Interviewer: What surface does the binder cover on this TolC family protein from Burkholderia gladioli?

Designer: A largely hydrophobic helical face, with aromatic side chains and a glutamate among the aliphatic ones. All structures and outcomes here are computed, and no measurement confirms which way binding moves.

Interviewer: The target sequence is: MSGDLSIADILRNPIGTIAGSLALPFIQFNTADLTIRSSKATYDLAVVNFRKSLYQALADAETAIASYCESAIEVSARQRSLTAARTAETLAEVRYRAGSTSLTDWLSLQQSRQTTELQLQQAILNQYVNMLTLYVAIGGDPQGQDVAAES

The starting minibinder, 66 residues long, is: MSPEEIIFRALKFKLVRYLQFEDLSPPVRRAMEKIVRRIDSGGATVEEIRKDLSELLRILKEEENR

A model of the two together, with the target as the first chain:
């Protein structure tokens, strides 16, 4: 009785939680040399794949952060441009009502302000695209990454 | 939550999981821990995090070539 159950009991005793958490076949000891060699090759492949995933995930994160840094600068610049465009449009309206400039000049600055608003929206969208790219790159395991957002 | 906060949390989560991997060399481990501490301090800029991450990538690539 003890011989047949000892391998399973060893895996289920204080170390049995480790065997359960490592439910990978290469850790089991119920077959001798062939199981050990197969499990080692599986373990070695998992380590290589993990290191490749590590480098790739960090490279994707670095690229996304670099793009985000550039995008944040552009959003700030577009915000300042929109403020200036709004001011220019308002000044042109005042001058038109005073007879100092044409309606065409006023409407041209209105179109410039509208273009600047679109450019700001596009810059903000680009920030979200960079964030989504990072999330997708690491989103093969997303449940732990957004837990803090729930609190 | 701002896009910066989301990126930093995703990066921290990945690094904390990687720090549980026992085959990390001390230089890699220190570089990862530096990034985590910078994120946790709450004062990190995106550029600082990007620079630290680039350094970690260089260390990782150098070790792979050995």
């Amino acid at each position: 009785m003890s011989g047949d159950l000892s391998i399973a009991d060893i895996l289920r005793n204080p170390i049995g939680t480790i065997a359960g958490s490592l439910a990978l076949p290469f850790i089991q000891f119920n077959t001798a040399d062939l199981t050990i060699r197969s499990s080692k090759a599986t373990y070695d492949l998992a380590v290589v794949n993990f290191r490749k995933s590590l480098y790739q995930a960090l490279a994707d994160a670095e690229t996304a952060i670099a793009s985000y840094c550039e995008s944040a600068i552009e959003v700030s610049a577009r915000q300042r441009s929109l403020t200036a465009a709004r001011t220019a449009e308002t000044l042109a309206e005042v001058r038109y009502r005073a007879g100092s400039t044409s309606l065409t000049d006023w409407l041209s600055l209105q179109q410039s302000r509208q273009t600047t608003e679109l450019q700001l929206q596009q810059a903000i969208l680009n920030q979200y695209v960079n964030m989504l790219t990072l999330y997708v790159a690491i989103g093969g395991d997303p449940q732990g990454q957004d837990v803090a957002a729930e609190s | 939550m701002s896009p910066e906060e989301i990126i930093f949390r995703a990066l921290k989560f990945k690094l904390v999981r990687y720090l549980q991997f026992e085959d990390l060399s001390p230089p890699v481990r220190r570089a990862m821990e530096k990034i985590v501490r910078r994120i946790d301090s709450g004062g990190a800029t995106v550029e600082e995090i990007r620079k630290d991450l680039s350094e970690l990538l260089r260390i990782l690539k150098e070790e792979e070539n050995r």

How do they meet?

Designer: The binder's first helix reaches target Phe50, Met131 and Ile138, its second touches Leu54, and its third runs along the target from Tyr55 to Cys69.

Interviewer: Each candidate changes the binder and is compared with the running best. What do I6L and F13E do?

Designer: The modelled interface improves, and both carry forward. On the first helix, Leu6 grazes target Tyr135, where isoleucine had no steady contact, while position 13 has none before or after. Binder Leu60 also gains target Leu54. Neither change can be credited alone.

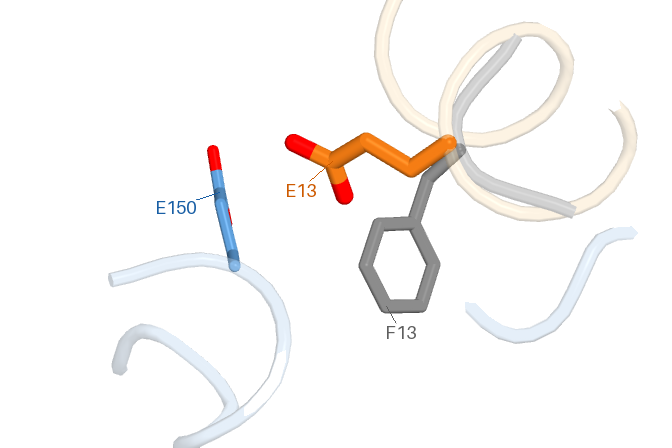
F13E near target Glu150, with the old binder overlaid on the new pose, the old side chain gray, the new orange and target residues blue. The close-ups each come from a single predicted structure, whose polar contacts are dashed; only those that persist from model to model count as bonds in the text.

Interviewer: And P3G with V46W?

Designer: A predicted gain, so both stay. On the third helix, Trp46 keeps valine's contacts with target Tyr68 and Cys69 and adds Ile65 and Leu134, while Gly3 loosens contact with target Met131. The broad indole plausibly covers more hydrophobic surface, though it is not isolated here.

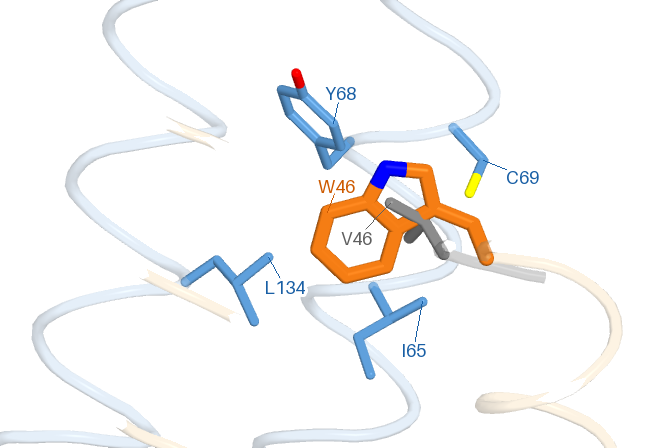
V46W with target Ile65, Tyr68, Cys69 and Leu134.

Interviewer: What about A10L, R17K, R50Y and L53Y?

Designer: The modelled interface deteriorates sharply. Leu10 sits more firmly against target Tyr135 and Ile138, Tyr53 adds Ile65, and position 17 stays out of contact. But Tyr50, on the third helix, cannot form arginine's salt bridge to target Glu62, which may outweigh the added packing.

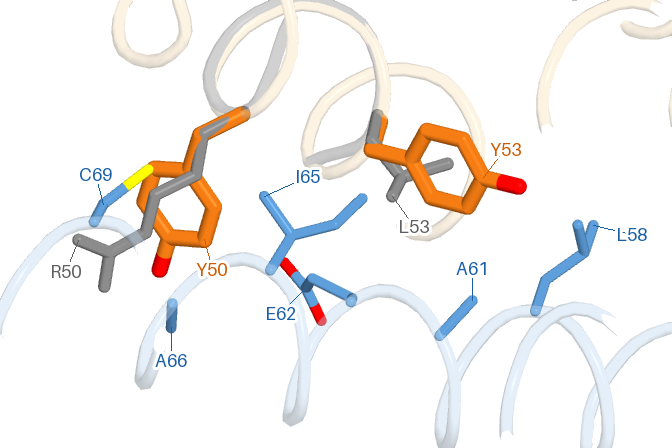
L53Y and R50Y around target Leu58, Glu62 and Ile65, with the old binder overlaid.

Interviewer: Y18F with R50E?

Designer: A large predicted loss. Phe18 keeps target Phe50 and Leu54 and adds Phe26, but Glu50 puts a negative charge beside target Glu62. Repulsion is a likely contributor. The pose shifts, and binder Glu4 leaves target Tyr68.

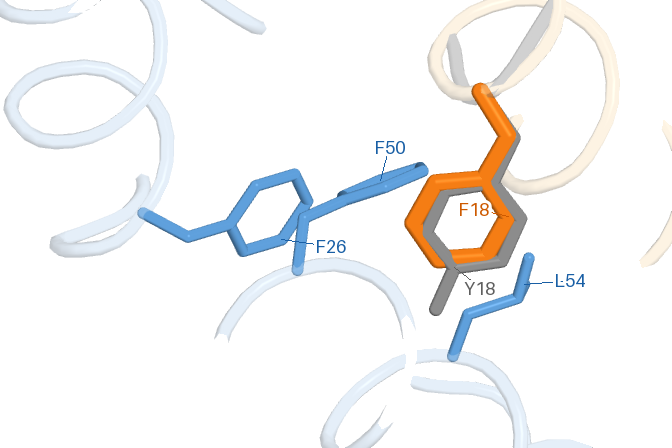
Y18F with target Phe26, Phe50 and Leu54, with the old binder overlaid.

Interviewer: How do L6M, F21V, I49V and K61W fare?

Designer: The modelled interface deteriorates badly. Met6 holds target Tyr135 more loosely than leucine did, yet Val21 still meets Phe50, Val49 still skims Ile65, and Trp61 still meets Tyr55. The contacts do not explain so large a drop.

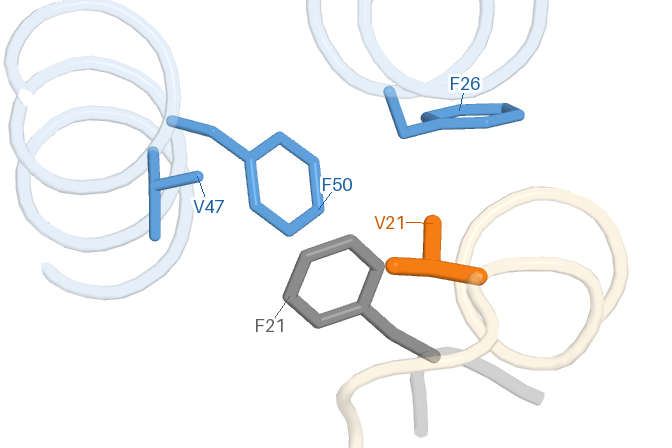
F21V with target Phe26, Val47 and Phe50.

Interviewer: R17Q by itself?

Designer: The prediction is essentially unchanged, so the running best stands. Neither side chain at this first-helix position holds the target steadily. Elsewhere, binder Phe21 gains target Phe29, while binder Ser54 loses its hydrogen bond to Glu62.

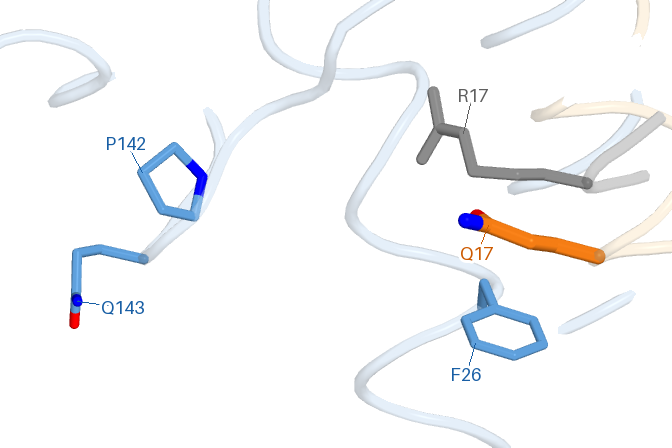
R17Q with target Phe26, Pro142 and Gln143.

Interviewer: L11I and R50N?

Designer: That pair brings a large predicted loss. Ile11 preserves leucine's contact with target Ile138. The short, neutral Asn50 keeps Ile65 but gives up Ala66 and the Glu62 salt bridge, making it the likelier cause.

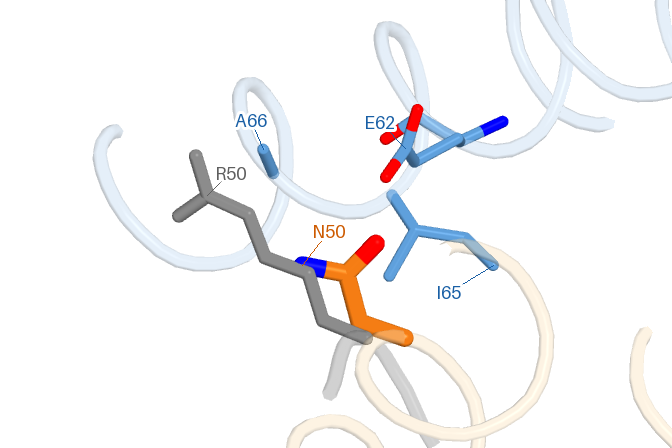
R50N with target Glu62, Ile65 and Ala66.

Interviewer: What happens with I7N and L11K?

Designer: The modelled interface deteriorates severely, and the binder can no longer be placed reliably. Ile7 lay against target Met131 and Leu134, and Leu11 against Ile138. Polar or charged replacements probably suit that greasy patch poorly.

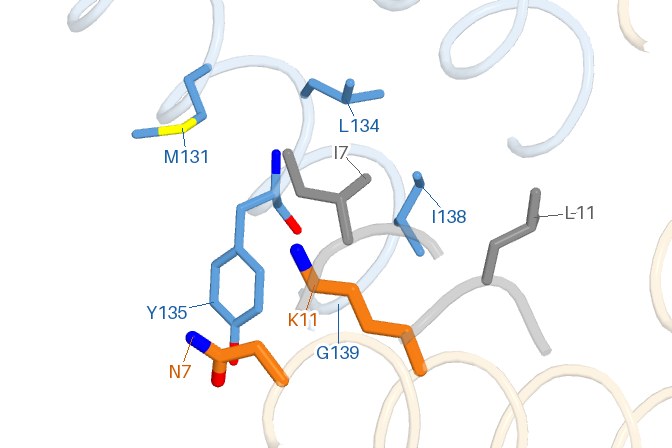
I7N and L11K laid onto the earlier pose, near target Met131, Leu134 and Ile138.

Interviewer: And S54R?

Designer: It gives a predicted gain and joins the running best. Serine hydrogen-bonded to target Glu62, whereas arginine lies against it and forms a salt bridge. Sitting one helical turn from binder Arg50, it appears to strengthen the charge pairing there.

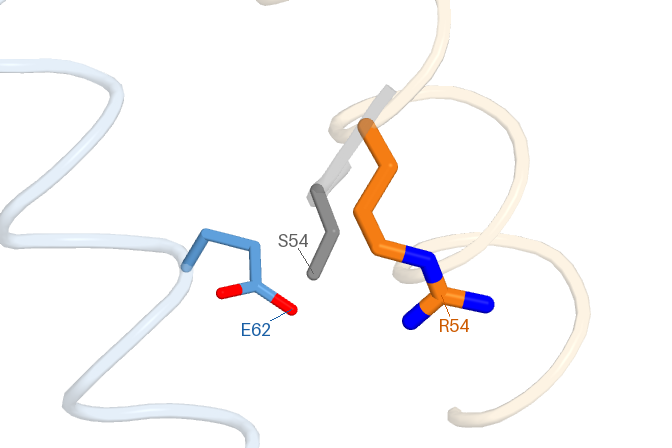
S54R with target Glu62.

Interviewer: E4R together with L60K?

Designer: The predicted loss is large, and the pose moves. Arg4 forfeits glutamate's hydrogen bond and packing with target Tyr68. Lys60 keeps target Tyr55 but loses Leu54, and binder Lys61 comes away from Tyr55. Both ends of the interface loosen, so either change could be responsible.

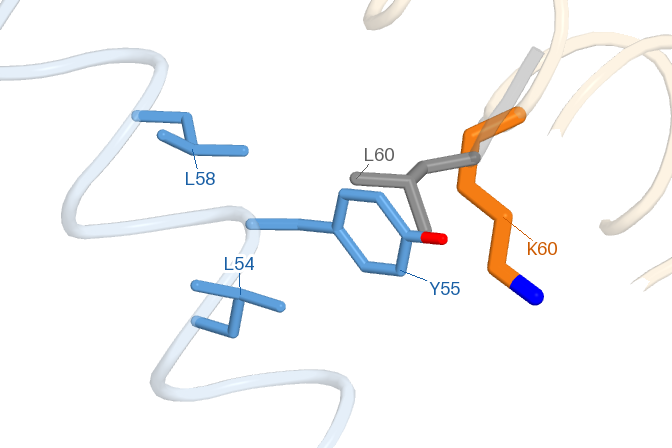
L60K with target Leu54, Tyr55 and Leu58.

Interviewer: What does K14R do?

Designer: The modelled interface holds level, and the change is not kept. On the first helix, arginine hydrogen-bonds to the backbone of target Ile138 as lysine did, though without lysine's packing. Either donor seems adequate.

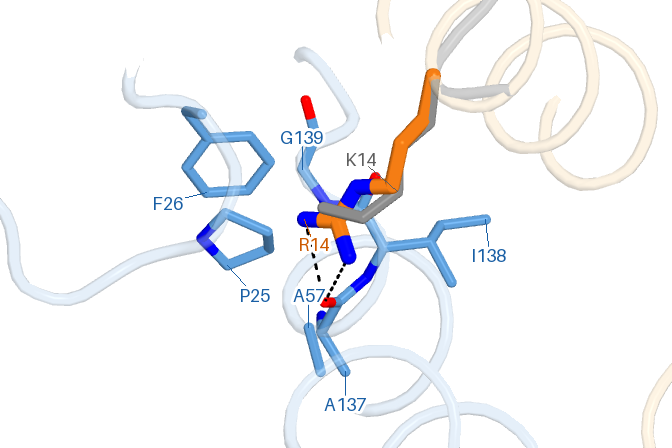
K14R near target Ala137, Ile138 and Gly139, with the old binder overlaid.

Interviewer: M32V with R50Q?

Designer: A steep predicted loss, with a shifted pose. On the second helix, the shorter Val32 loses methionine's contact with target Leu54. Gln50 retains Ile65 and Ala66 but offers Glu62 a neutral hydrogen bond in place of the salt bridge. Both could matter.

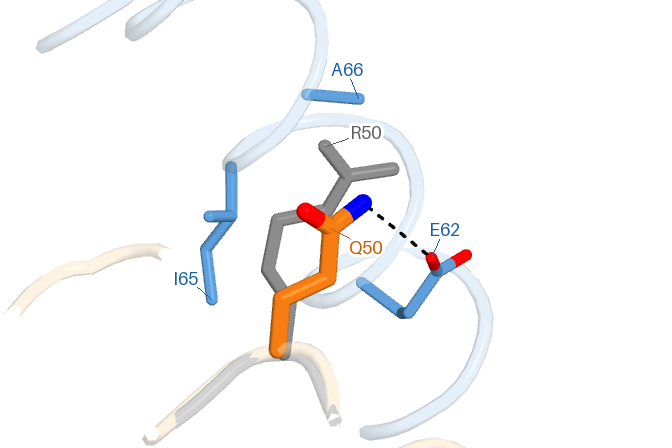
R50Q with target Glu62, Ile65 and Ala66, with the old binder overlaid.

Interviewer: L6W?

Designer: The modelled interface deteriorates. Like leucine, tryptophan only brushes target Tyr135, and binder Leu53 loses target Ala61. The extra bulk adds no packing, though the contacts leave the loss largely unexplained.

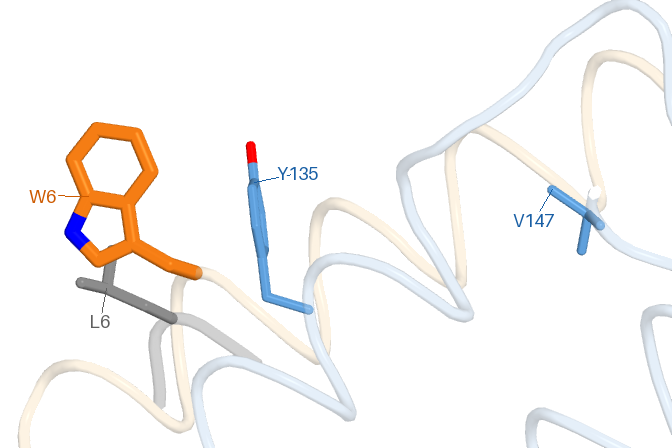
L6W with target Tyr135 and Val147.

Interviewer: And R50T alone?

Designer: A large predicted loss. Threonine touches target Glu62 but loses the salt bridge, Ile65 and Ala66, and binder Leu53 slips off Leu58 and Ala61. This isolates position 50, where arginine apparently supplies both charge and reach.

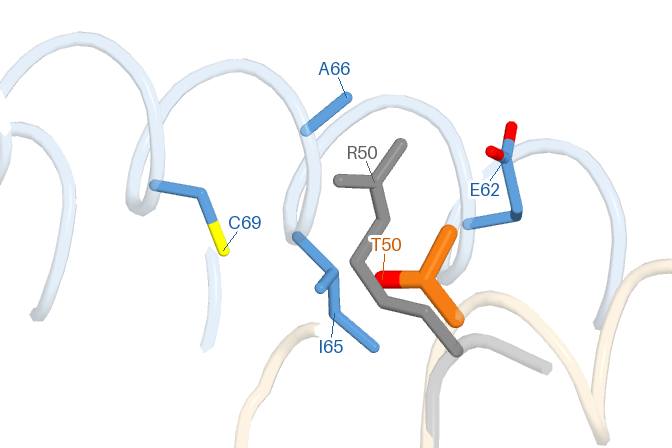
R50T with target Glu62, Ile65, Ala66 and Cys69.

Interviewer: How about A10R?

Designer: No real predicted change, so alanine stays. Arg10 keeps target Ile138 and adds packing and a hydrogen bond with Tyr135. However, binder Ile7 loses target Met131 and binder Leu53 loses Ala61, perhaps cancelling the benefit.

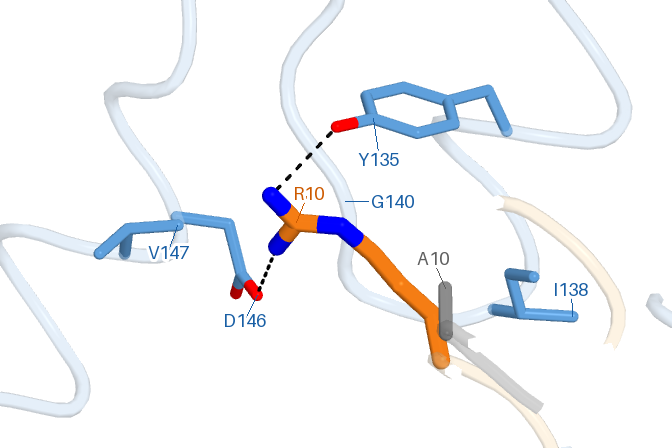
A10R near target Tyr135, Ile138 and Asp146.

Interviewer: M32F and R50W?

Designer: The modelled interface deteriorates drastically, leaving no trustworthy placement to inspect. Met32 had touched target Leu54, and Arg50 had paired with Glu62. Tryptophan cannot supply that charge, and either ring may also crowd its site.

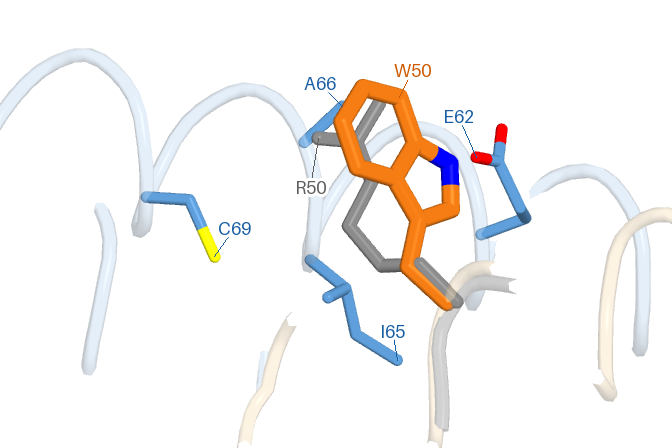
R50W laid onto the earlier pose, near target Glu62, Ile65 and Ala66.

Interviewer: What of M1S, K14R, R17Q and D23P?

Designer: Together they give a predicted gain, and all are kept. Arg14 hydrogen-bonds to the backbone of target Gly139 as well as Ile138. In a loop, Pro23 trades aspartate's hydrogen bond to target Tyr43 for nonpolar contact with Phe50, which binder Tyr18 also picks up. Positions 1 and 17 remain out of contact. K14R and R17Q were each neutral alone, so proline may help, but nothing isolates it.

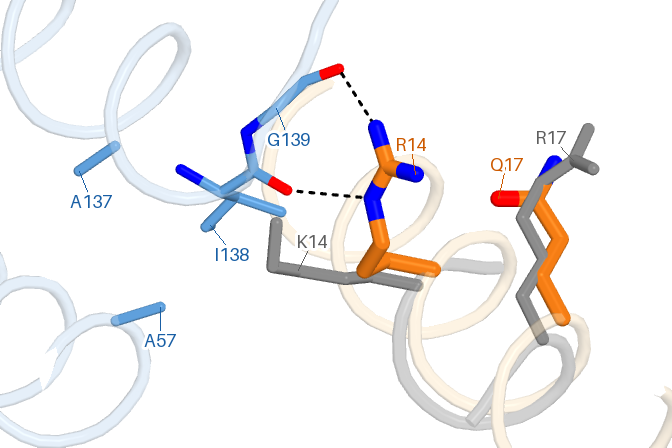
K14R and R17Q with target Ala57, Ala137, Ile138 and Gly139.

Interviewer: Y18T with W46L?

Designer: The modelled interface deteriorates. Thr18 still touches target Phe50 and Leu54, while Leu46 keeps Ile65 and Tyr68 but loses Cys69 and Leu134. That fits a preference for a large ring at 46, although the smaller residue at 18 may contribute.

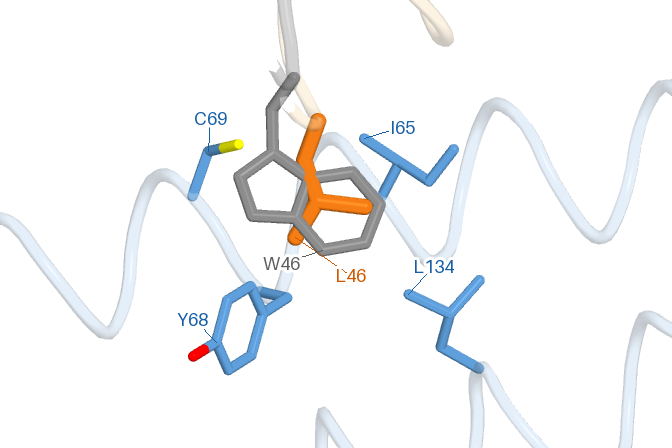
W46L with target Ile65, Tyr68, Cys69 and Leu134.

Interviewer: And I7M, L11M, E22S and L24R?

Designer: A predicted loss. The methionines preserve contacts with target Met131, Leu134, Tyr135 and Ile138, but Ser22 and Arg24 both lose target Phe50. Weaker loop coverage of that ring is a plausible cause.

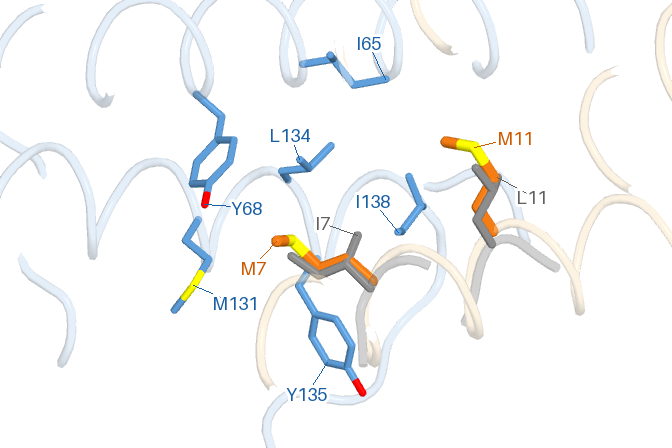
I7M and L11M near target Met131, Leu134, Tyr135 and Ile138.

Interviewer: Which design comes out best overall?

Designer: The one carrying M1S, P3G, I6L, F13E, K14R, R17Q, D23P, V46W and S54R, a large predicted gain over the start with a confidently modelled interface: SSGEELIFRALKERLVQYLQFEPLSPPVRRAMEKIVRRIDSGGATWEEIRKDLRELLRILKEEENR

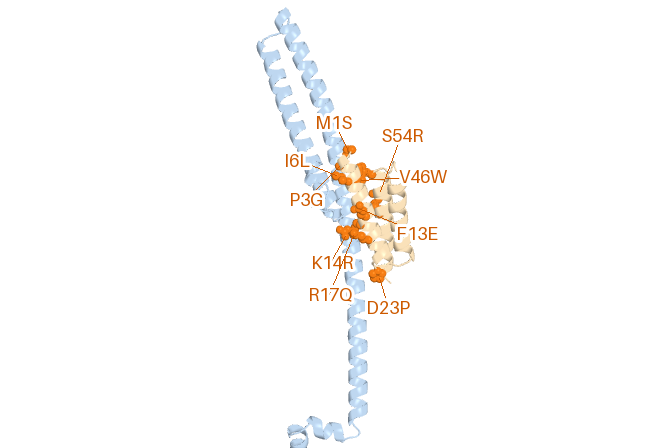
The final complex, with the target pale blue, the binder pale orange and changed side chains as orange spheres.

Interviewer: What does this target want from a binder?

Designer: The predictions most clearly favor arginines at binder positions 50 and 54, paired with target Glu62. With less certainty, since these changes came in groups, they favor tryptophan at 46 across target Ile65, Tyr68, Cys69 and Leu134, and hydrophobic side chains at 7 and 11 against the patch from Met131 to Ile138.

The favored design also covers target Phe50 with Tyr18 and loop residues 22 to 24, and target Leu54, Tyr55 and Leu58 with Met32 and the third helix's leucines. Binder Glu4 hydrogen-bonds to target Tyr68, and lysine or arginine at 14 reaches the target backbone.

The predictions disfavor replacing Arg50, tryptophan at 6, and combinations that put polar or charged groups at 7, 11, 24 or 60, where the design relies on hydrophobic contact.